A histidine of the kind that holds the iron-sulfur cluster in Rieske proteins is the most distinctive residue of this site. The target is a Rieske (2Fe-2S) protein from Planctomycetota, and the binder is a helical minibinder of 65 residues.

Target sequence: MFLRPRRATKSGAMEMVAPYRVNELRPDSEGNWPPPFNFGGKPCMVVVTPDGEVLAFNAICTHLDCTVLYRPGESDIFCPCHNGVYDLHGRNISGPPPRPLEQYKVTLRGTPGQEEIIVSRSS

Starting binder: QSEEDRVMYLKWKMRNLIAKHPKSPELQQMAEELAFGDLNEKELRKLYRRMKKIVRELKAKAAAQ

Predicted structure:
Amino acid sequence: MFLRPRRATKSGAMEMVAPYRVNELRPDSEGNWPPPFNFGGKPCMVVVTPDGEVLAFNAICTHLDCTVLYRPGESDIFCPCHNGVYDLHGRNISGPPPRPLEQYKVTLRGTPGQEEIIVSRSS
Amino acid sequence: QSEEDRVMYLKWKMRNLIAKHPKSPELQQMAEELAFGDLNEKELRKLYRRMKKIVRELKAKAAAQ
Repeated sequence: MFLRPRRATKSGAMEMVAPYRVNELRPDSEGNWPPPFNFGGKPCMVVVTPDGEVLAFNAICTHLDCTVLYRPGESDIFCPCHNGVYDLHGRNISGPPPRPLEQYKVTLRGTPGQEEIIVSRSS
Repeated sequence: QSEEDRVMYLKWKMRNLIAKHPKSPELQQMAEELAFGDLNEKELRKLYRRMKKIVRELKAKAAAQ
């Protein structure tokens, strides 16, 4: 008990409900994937793999502290600062990134196709 | 609403534009400025205007092909 983190603050939260449901995970009219949201003081991104798996990552590039983004047309995760590339499982596949993106746990809750997306840190 | 929310959203829009033109050296330089420049909202909107001009020129060049 004495080793537990303080009650959740924005920067210390262990889990949160994403600000969109599974059915909202699609490009907008400009082709842009939903923006990252603040989870524990860091940008969190959610992607959907071609086989339908919903995954969440810390969107901070593992090379330097640039924010990465999902490119739907390229089916990858791109760091714009030094052209780092990750696959949709967060694995570094091209350019300077020395290791995979930090992955968060995803739990889906509610009506199939319209689930709430709960992201959490591994304990 | 808040300045933090407006800044975060604007940076997101700018990163998406940069990512759509990954071979542009000028946009890549702006990506570094965006990430490391510690820009306030006013400075960020000025950078965004410059970025939009570059993107218009890139689109016009592509359309002329």

All structures and effects described here come from computation, not from experiment. Each mutant is made from the working design, the best binder so far, and compared with it. Residues belong to the binder unless marked as the target's.

## Mutant 1

Trp12, in the first helix, rests on target Pro35 and hydrogen-bonds to the backbone of target Trp33, while loop residue Pro22 meets target Phe78. True or false: tryptophan 12 to leucine with proline 22 to tryptophan would favor binding.

False; predicted binding falls sharply. No reliable pose emerges, so neither substitution can be singled out.

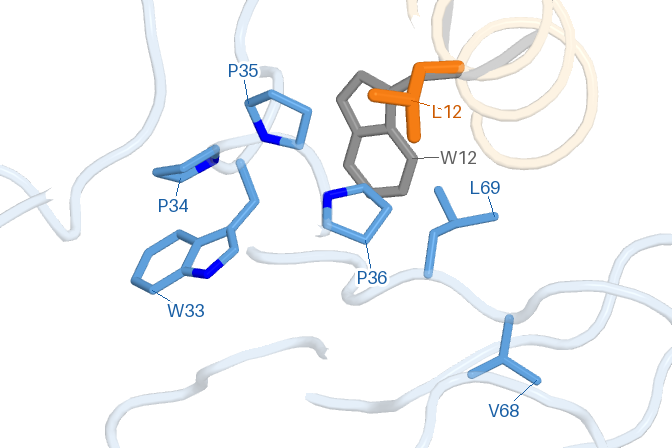
Tryptophan 12 to leucine, overlaid on the earlier pose near target Trp33 and Pro35, with the old side chain gray, the new orange and the target blue. These views use one predicted model apiece and draw its polar contacts as dashes; the description keeps to bonds found in a majority of the models.

## Mutant 2

In the second helix, Glu32 hydrogen-bonds to target His82 and Ala35 sits against target Cys66. Does glutamate 32 to aspartate with alanine 35 to asparagine leave binding unchanged?

No, computed binding goes down, and the pose is uncertain. Aspartate may be too short, or asparagine too bulky.

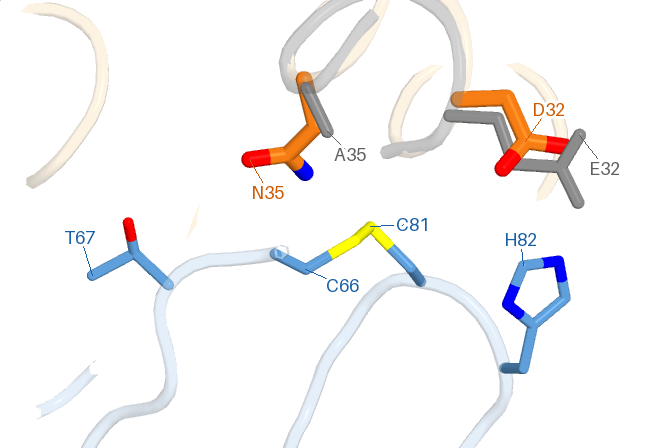
Alanine 35 to asparagine and glutamate 32 to aspartate, near target Cys66 and His82.

## Mutant 3

Arg15, in the first helix, touches target Thr67 and Pro80. Pro22 meets target Phe78, and Phe36 covers target Leu64 and Cys66. Do arginine 15 to leucine, proline 22 to valine and phenylalanine 36 to leucine cost any binding?

Predicted binding holds, though the mutant is not kept. Leu15 adds target Leu69, Val22 retains target Phe78, and Leu36 loses contact. Gains and losses may cancel.

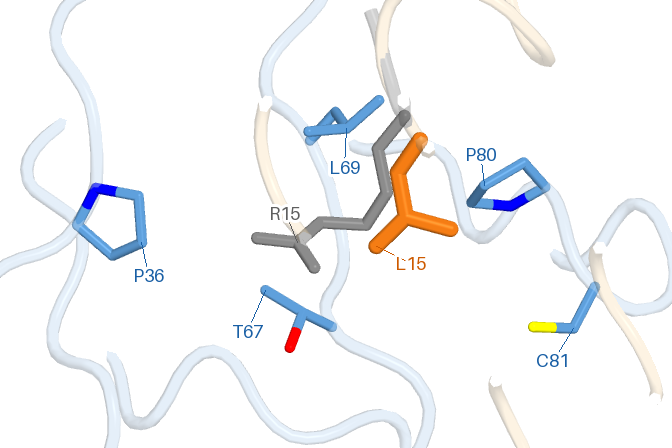
Arginine 15 to leucine, near target Thr67, Leu69 and Pro80.

## Mutant 4

Gln28, in the second helix, only grazes the target from Pro80 to Asn83. Would you estimate that glutamine 28 to lysine strengthens, weakens or preserves binding?

It strengthens predicted binding greatly, and this becomes the working design. Lys28 hydrogen-bonds to target Asn83 and the backbone of target Pro80. Its long reach and positive tip probably suit the oxygen atoms there.

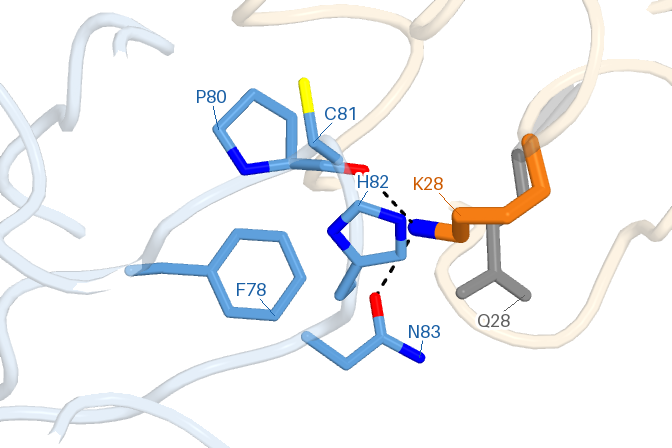
Glutamine 28 to lysine, near target Pro80 and Asn83.

## Mutant 5

Ala31 touches target Cys81, Glu32 bonds to target His82, and Phe36 covers target Leu64 and Cys66. True or false: alanine 31 to leucine, glutamate 32 to leucine and phenylalanine 36 to tryptophan would together favor binding.

False; modelled binding is far weaker, with no dependable pose. The added bulk may keep the second helix from settling against the target.

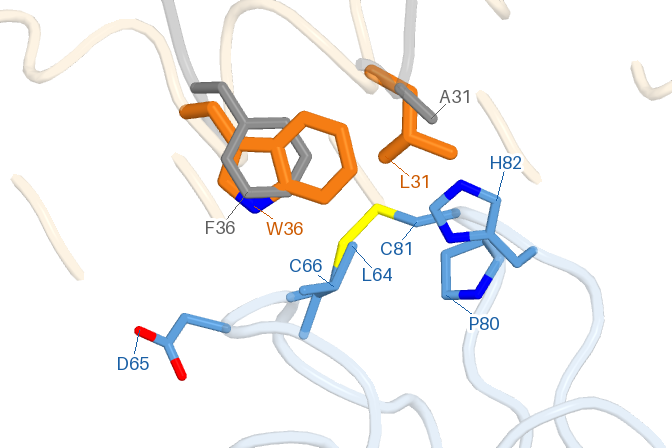
Phenylalanine 36 to tryptophan and alanine 31 to leucine, near target Leu64, Cys66 and Cys81.

## Mutant 6

Lys28 bonds to target Pro80 and Asn83, and Glu32 to target His82. Does lysine 28 to glutamine with glutamate 32 to aspartate leave binding unchanged?

No, predicted binding drops steeply. Gln28 keeps both hydrogen bonds in this model, while the shorter Asp32 hardly reaches target His82. That lost bond and the missing positive charge may both contribute.

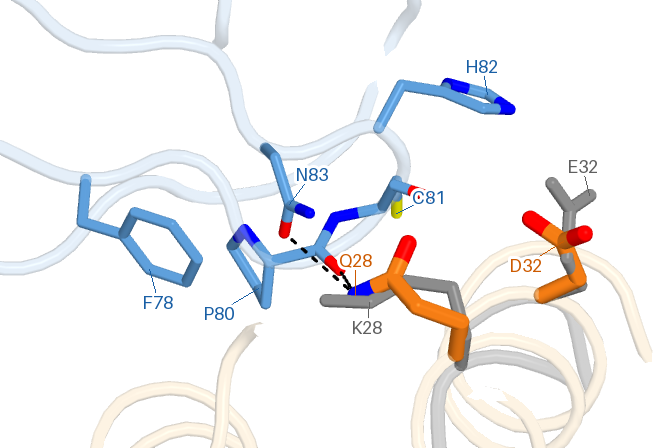
Lysine 28 to glutamine and glutamate 32 to aspartate, near target Pro80, His82 and Asn83.

## Mutant 7

Arg15 lies on target Thr67 and Pro80, and Glu32 bonds to target His82. Does arginine 15 to tyrosine with glutamate 32 to methionine cost any binding?

No, computed binding improves, and both are carried forward. Tyr15 adds target Cys66 and Leu69, while Met32 lies against target Cys81 and His82. The pose shifts, bringing Asp5 and Met8 to target Asn38 and breaking the Trp12 bond to target Trp33. This largely nonpolar patch may prefer uncharged side chains.

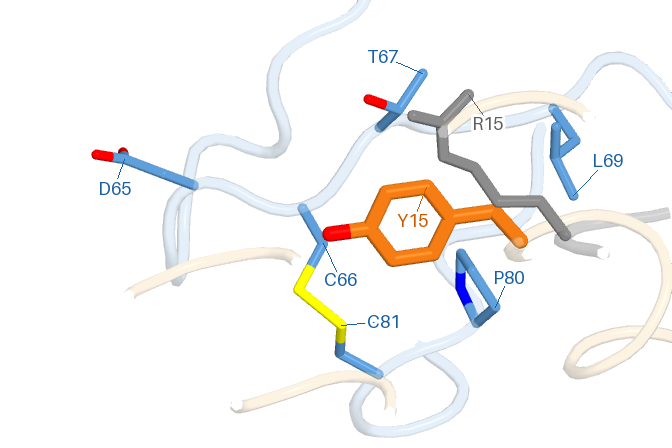
Arginine 15 to tyrosine, near target Cys66, Thr67, Leu69 and Pro80.

## Mutant 8

Lys61, in the third helix, makes no lasting target contact. What is your estimate: does lysine 61 to glutamate strengthen, weaken or preserve binding?

It preserves predicted binding and is not kept. Glu61 also stays clear of the target, probably making the charge reversal harmless.

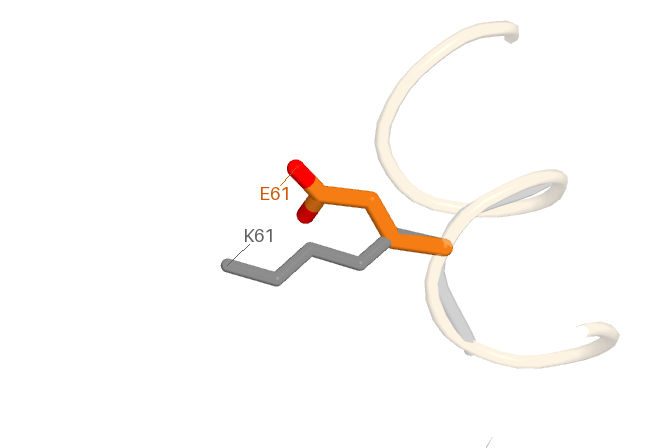
Lysine 61 to glutamate, with no target residue nearby.

## Mutant 9

Tyr15 spans target Cys66, Thr67, Leu69 and Pro80, while Ile54, in the third helix, is outside the interface. True or false: tyrosine 15 to glutamine with isoleucine 54 to valine would favor binding.

False; expected binding is much weaker. Gln15 retains only target Pro80, and Val54 makes no target contact. Losing the broad ring is the likelier cause, though it is not tested alone.

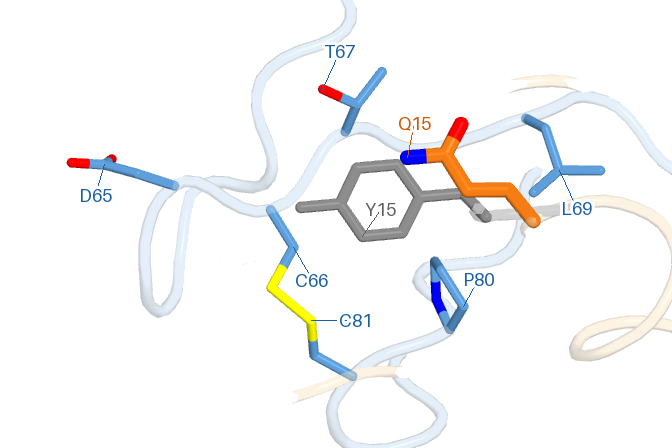
Tyrosine 15 to glutamine, near target Cys66, Leu69 and Pro80.

## Mutant 10

Neither Lys23, in the loop, nor Met51, in the third helix, holds on to the target. Does lysine 23 to asparagine with methionine 51 to valine leave binding unchanged?

No, predicted binding goes up, and both join the working design. Asn23 merely brushes target Asn83, Val51 stays clear, and Asn16 gains a hydrogen bond to target Asn32. These small changes do not clearly explain the gain.

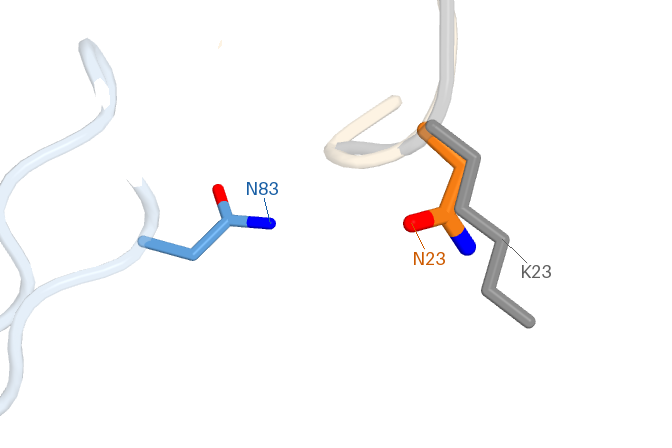
Lysine 23 to asparagine, near target Asn83.

## Mutant 11

Lys28 bonds to target Pro80 and Asn83 and, like Ala31, touches target Cys81. Does lysine 28 to glutamate with alanine 31 to leucine cost any binding?

Yes, modelled binding weakens. Leu31 still meets target Cys81, but Glu28 lets go. A carboxylate cannot donate hydrogen bonds as lysine does, which may explain the loss, although leucine's bulk could contribute.

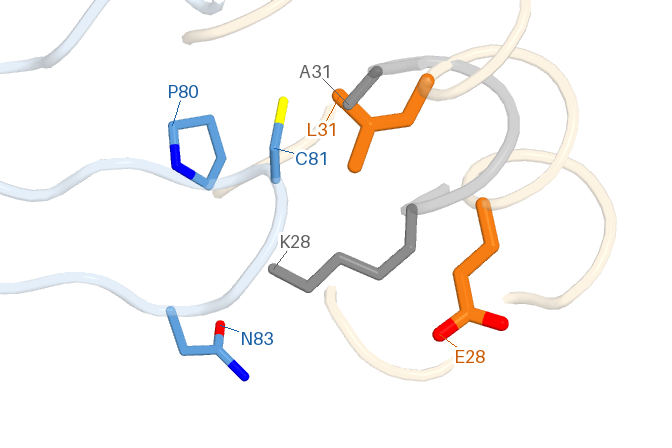
Lysine 28 to glutamate and alanine 31 to leucine, near target Pro80, Cys81 and Asn83.

## Mutant 12

Leu58, in the third helix, lies away from the target. Would you expect leucine 58 to valine to strengthen, weaken or preserve binding?

It preserves computed binding, and leucine stays. Val58 likewise has no target partner, so the interface probably does not feel the change.

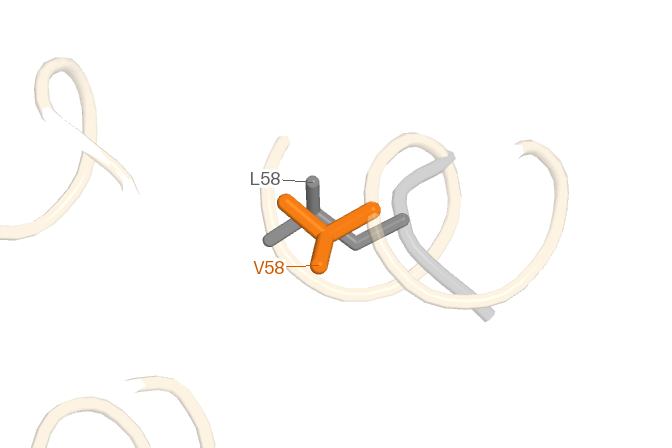
Leucine 58 to valine, with no target residue nearby.

## Mutant 13

Glu4, early in the first helix, hydrogen-bonds to target Asn38. True or false: glutamate 4 to phenylalanine would favor binding.

False; predicted binding is about the same, and glutamate stays. Phe4 lies against target Asn38, Gly41 and Lys42, but hydrogen bonds from positions 4, 5 and 16 disappear. The new packing may just offset them.

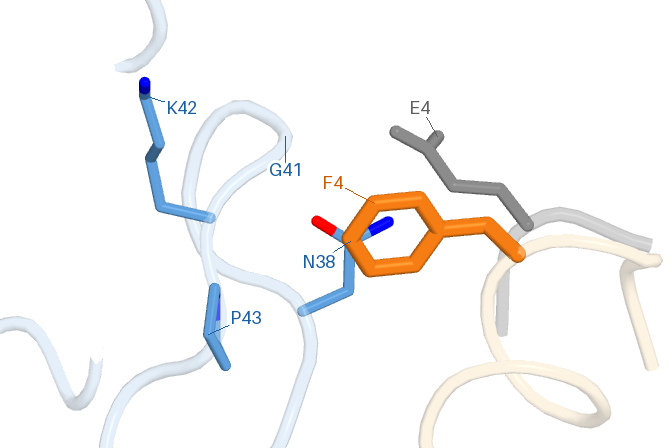
Glutamate 4 to phenylalanine, near target Asn38, Gly41 and Lys42.

## Mutant 14

Tyr15 covers the patch around target Thr67, the Pro22 backbone bonds to target Asn83, and Phe36 touches target Leu64. Do tyrosine 15 to tryptophan, proline 22 to alanine and phenylalanine 36 to lysine leave binding unchanged?

No, computed binding plunges. Trp15 keeps the patch, adds target Cys81 and hydrogen-bonds to target Thr67, but Ala22 trades its bond for contact with target Phe78, and Lys36 finds no partner. The contacts leave the cause unclear; the loop may miss proline's stiffness.

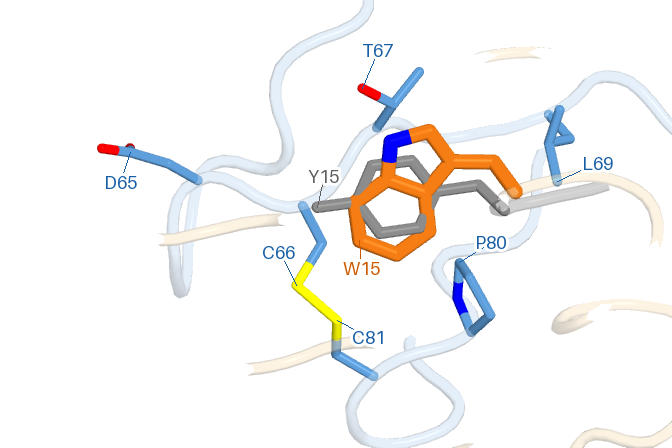
Tyrosine 15 to tryptophan, near target Thr67, Pro80 and Cys81.

## Mutant 15

Glu4 and Asp5 bond to target Asn38, and Lys28 to target Pro80 and Asn83. Do glutamate 4 to glutamine, aspartate 5 to glutamine and lysine 28 to aspartate cost any binding?

Yes, the predicted loss is large. Both glutamines still bond to the target, whereas Asp28 disengages. As with glutamate earlier, an acid at position 28 is the main suspect.

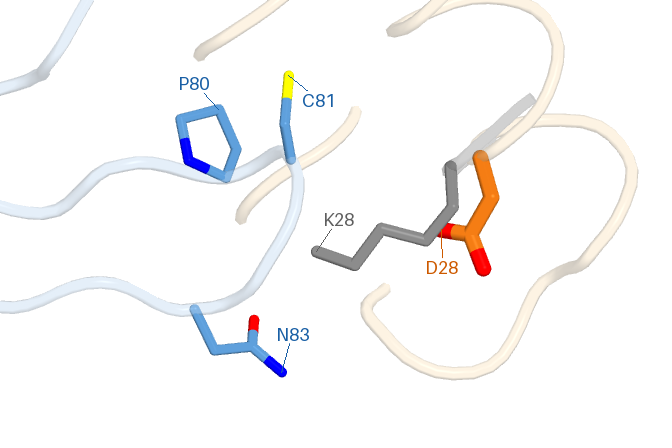
Lysine 28 to aspartate, near target Pro80, Cys81 and Asn83.

## Mutant 16

Ala35 sets its methyl group against target Cys66. By your estimate, does alanine 35 to isoleucine strengthen, weaken or preserve binding?

It weakens modelled binding severely, and the binder cannot be placed reliably. The helix probably lies too close to the target here to admit a branched side chain.

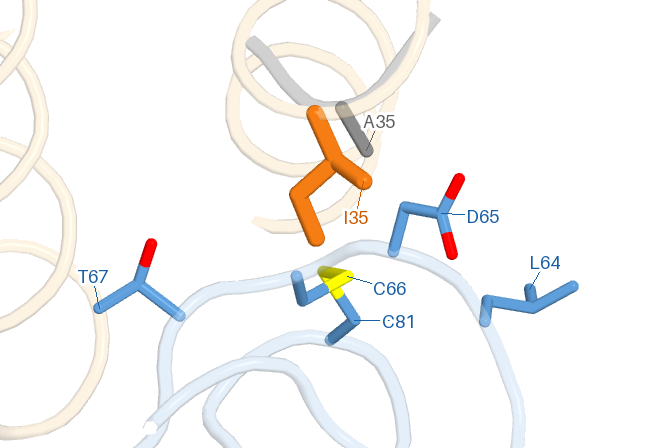
Alanine 35 to isoleucine, overlaid on the earlier pose near target Leu64, Cys66 and Cys81.

## Mutant 17

Ile18, in the first helix, skims target Pro80, and Ala35 meets target Cys66. True or false: isoleucine 18 to asparagine with alanine 35 to serine would favor binding.

False; predicted binding is far poorer. Asn18 settles on target Pro80, but Ser35 only grazes target Cys66, and Ala31 loses target Cys81. Even a small polar group may be unwelcome at 35, though losing isoleucine could also loosen the binder's fold.

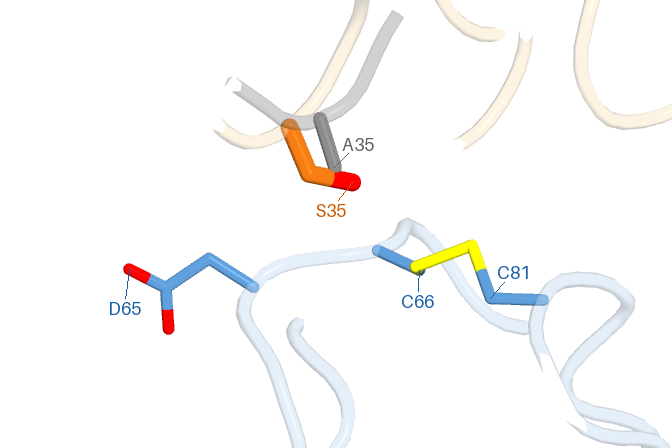
Alanine 35 to serine, near target Asp65, Cys66 and Cys81.

## Mutant 18

Asn16, in the first helix, bonds to target Asn32 and touches target Leu69. In the second, Leu34 has no target partner and Phe36 meets target Leu64. Do asparagine 16 to arginine, leucine 34 to isoleucine and phenylalanine 36 to glutamate leave binding unchanged?

No, computed binding rises, and all three are kept. Arg16 both bonds to and lies against target Asn32, and Tyr15 gains target Cys81. Neither Ile34 nor Glu36 engages the target. Arginine's length may help, but its share cannot be separated.

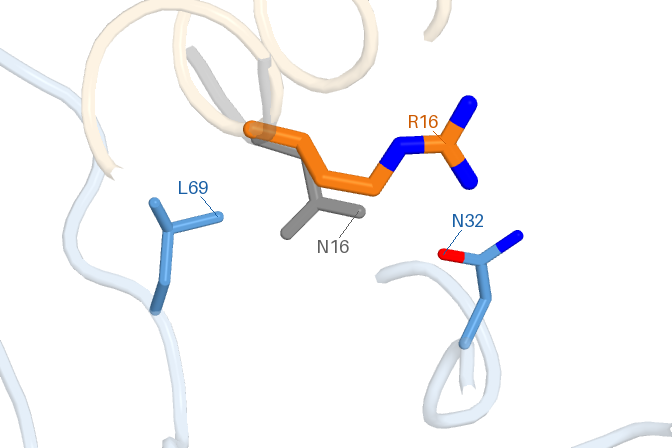
Asparagine 16 to arginine, near target Asn32 and Leu69.

## Mutant 19

Ala31 rests on target Cys81, a helical turn from Lys28. Does alanine 31 to arginine cost any binding?

Yes, predicted binding declines. Arg31 bonds to the backbone of target Pro80 and Cys81, but Lys28 loses target Pro80 and Pro22 loses target Asn83. Arginine seems to compete with lysine for the same backbone.

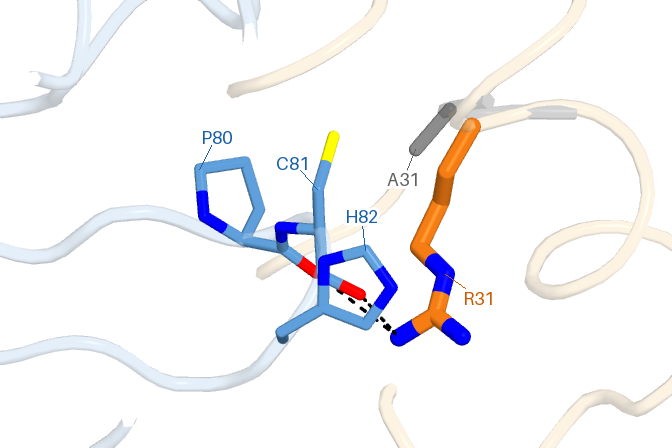
Alanine 31 to arginine, near target Pro80, Cys81 and His82.

## What the target wants

The best design overall is mutant 18, predicted to bind far better than the start: QSEEDRVMYLKWKMYRLIAKHPNSPELKQMAMEIAEGDLNEKELRKLYRRVKKIVRELKAKAAAQ

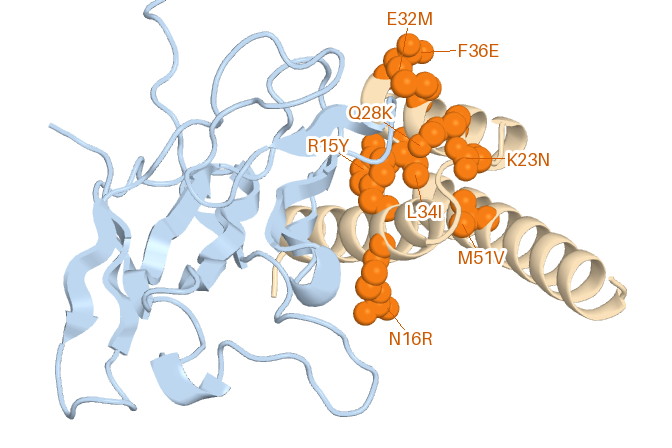
The final complex, with the target pale blue, the binder pale orange and side chains that differ from the start as orange spheres.

The predictions favor lysine at 28, donating hydrogen bonds to target Pro80 and Asn83, and tyrosine at 15, spread over target Cys66, Thr67, Pro80 and Cys81. Alongside that tyrosine, they favor a flexible, nonpolar methionine at 32 against target His82. Alanines at 31 and 35 suit the close approach to the target's cysteines. The favored design also has Trp12 on target Pro35 and Pro36, Arg16 at target Asn32, the Pro22 backbone at target Asn83, and hydrogen-bonding side chains at 4 and 5 facing target Asn38.

The predictions disfavor bulk at 31 or 35. With less certainty, because these substitutions come with others, they also disfavor acids at 28, aspartate at 32, glutamine at 15 and serine at 35. Phe36 appears dispensable, and the substitutions at 58 and 61 make little difference. New contacts are best avoided when they displace the hold of Lys28 on target Pro80.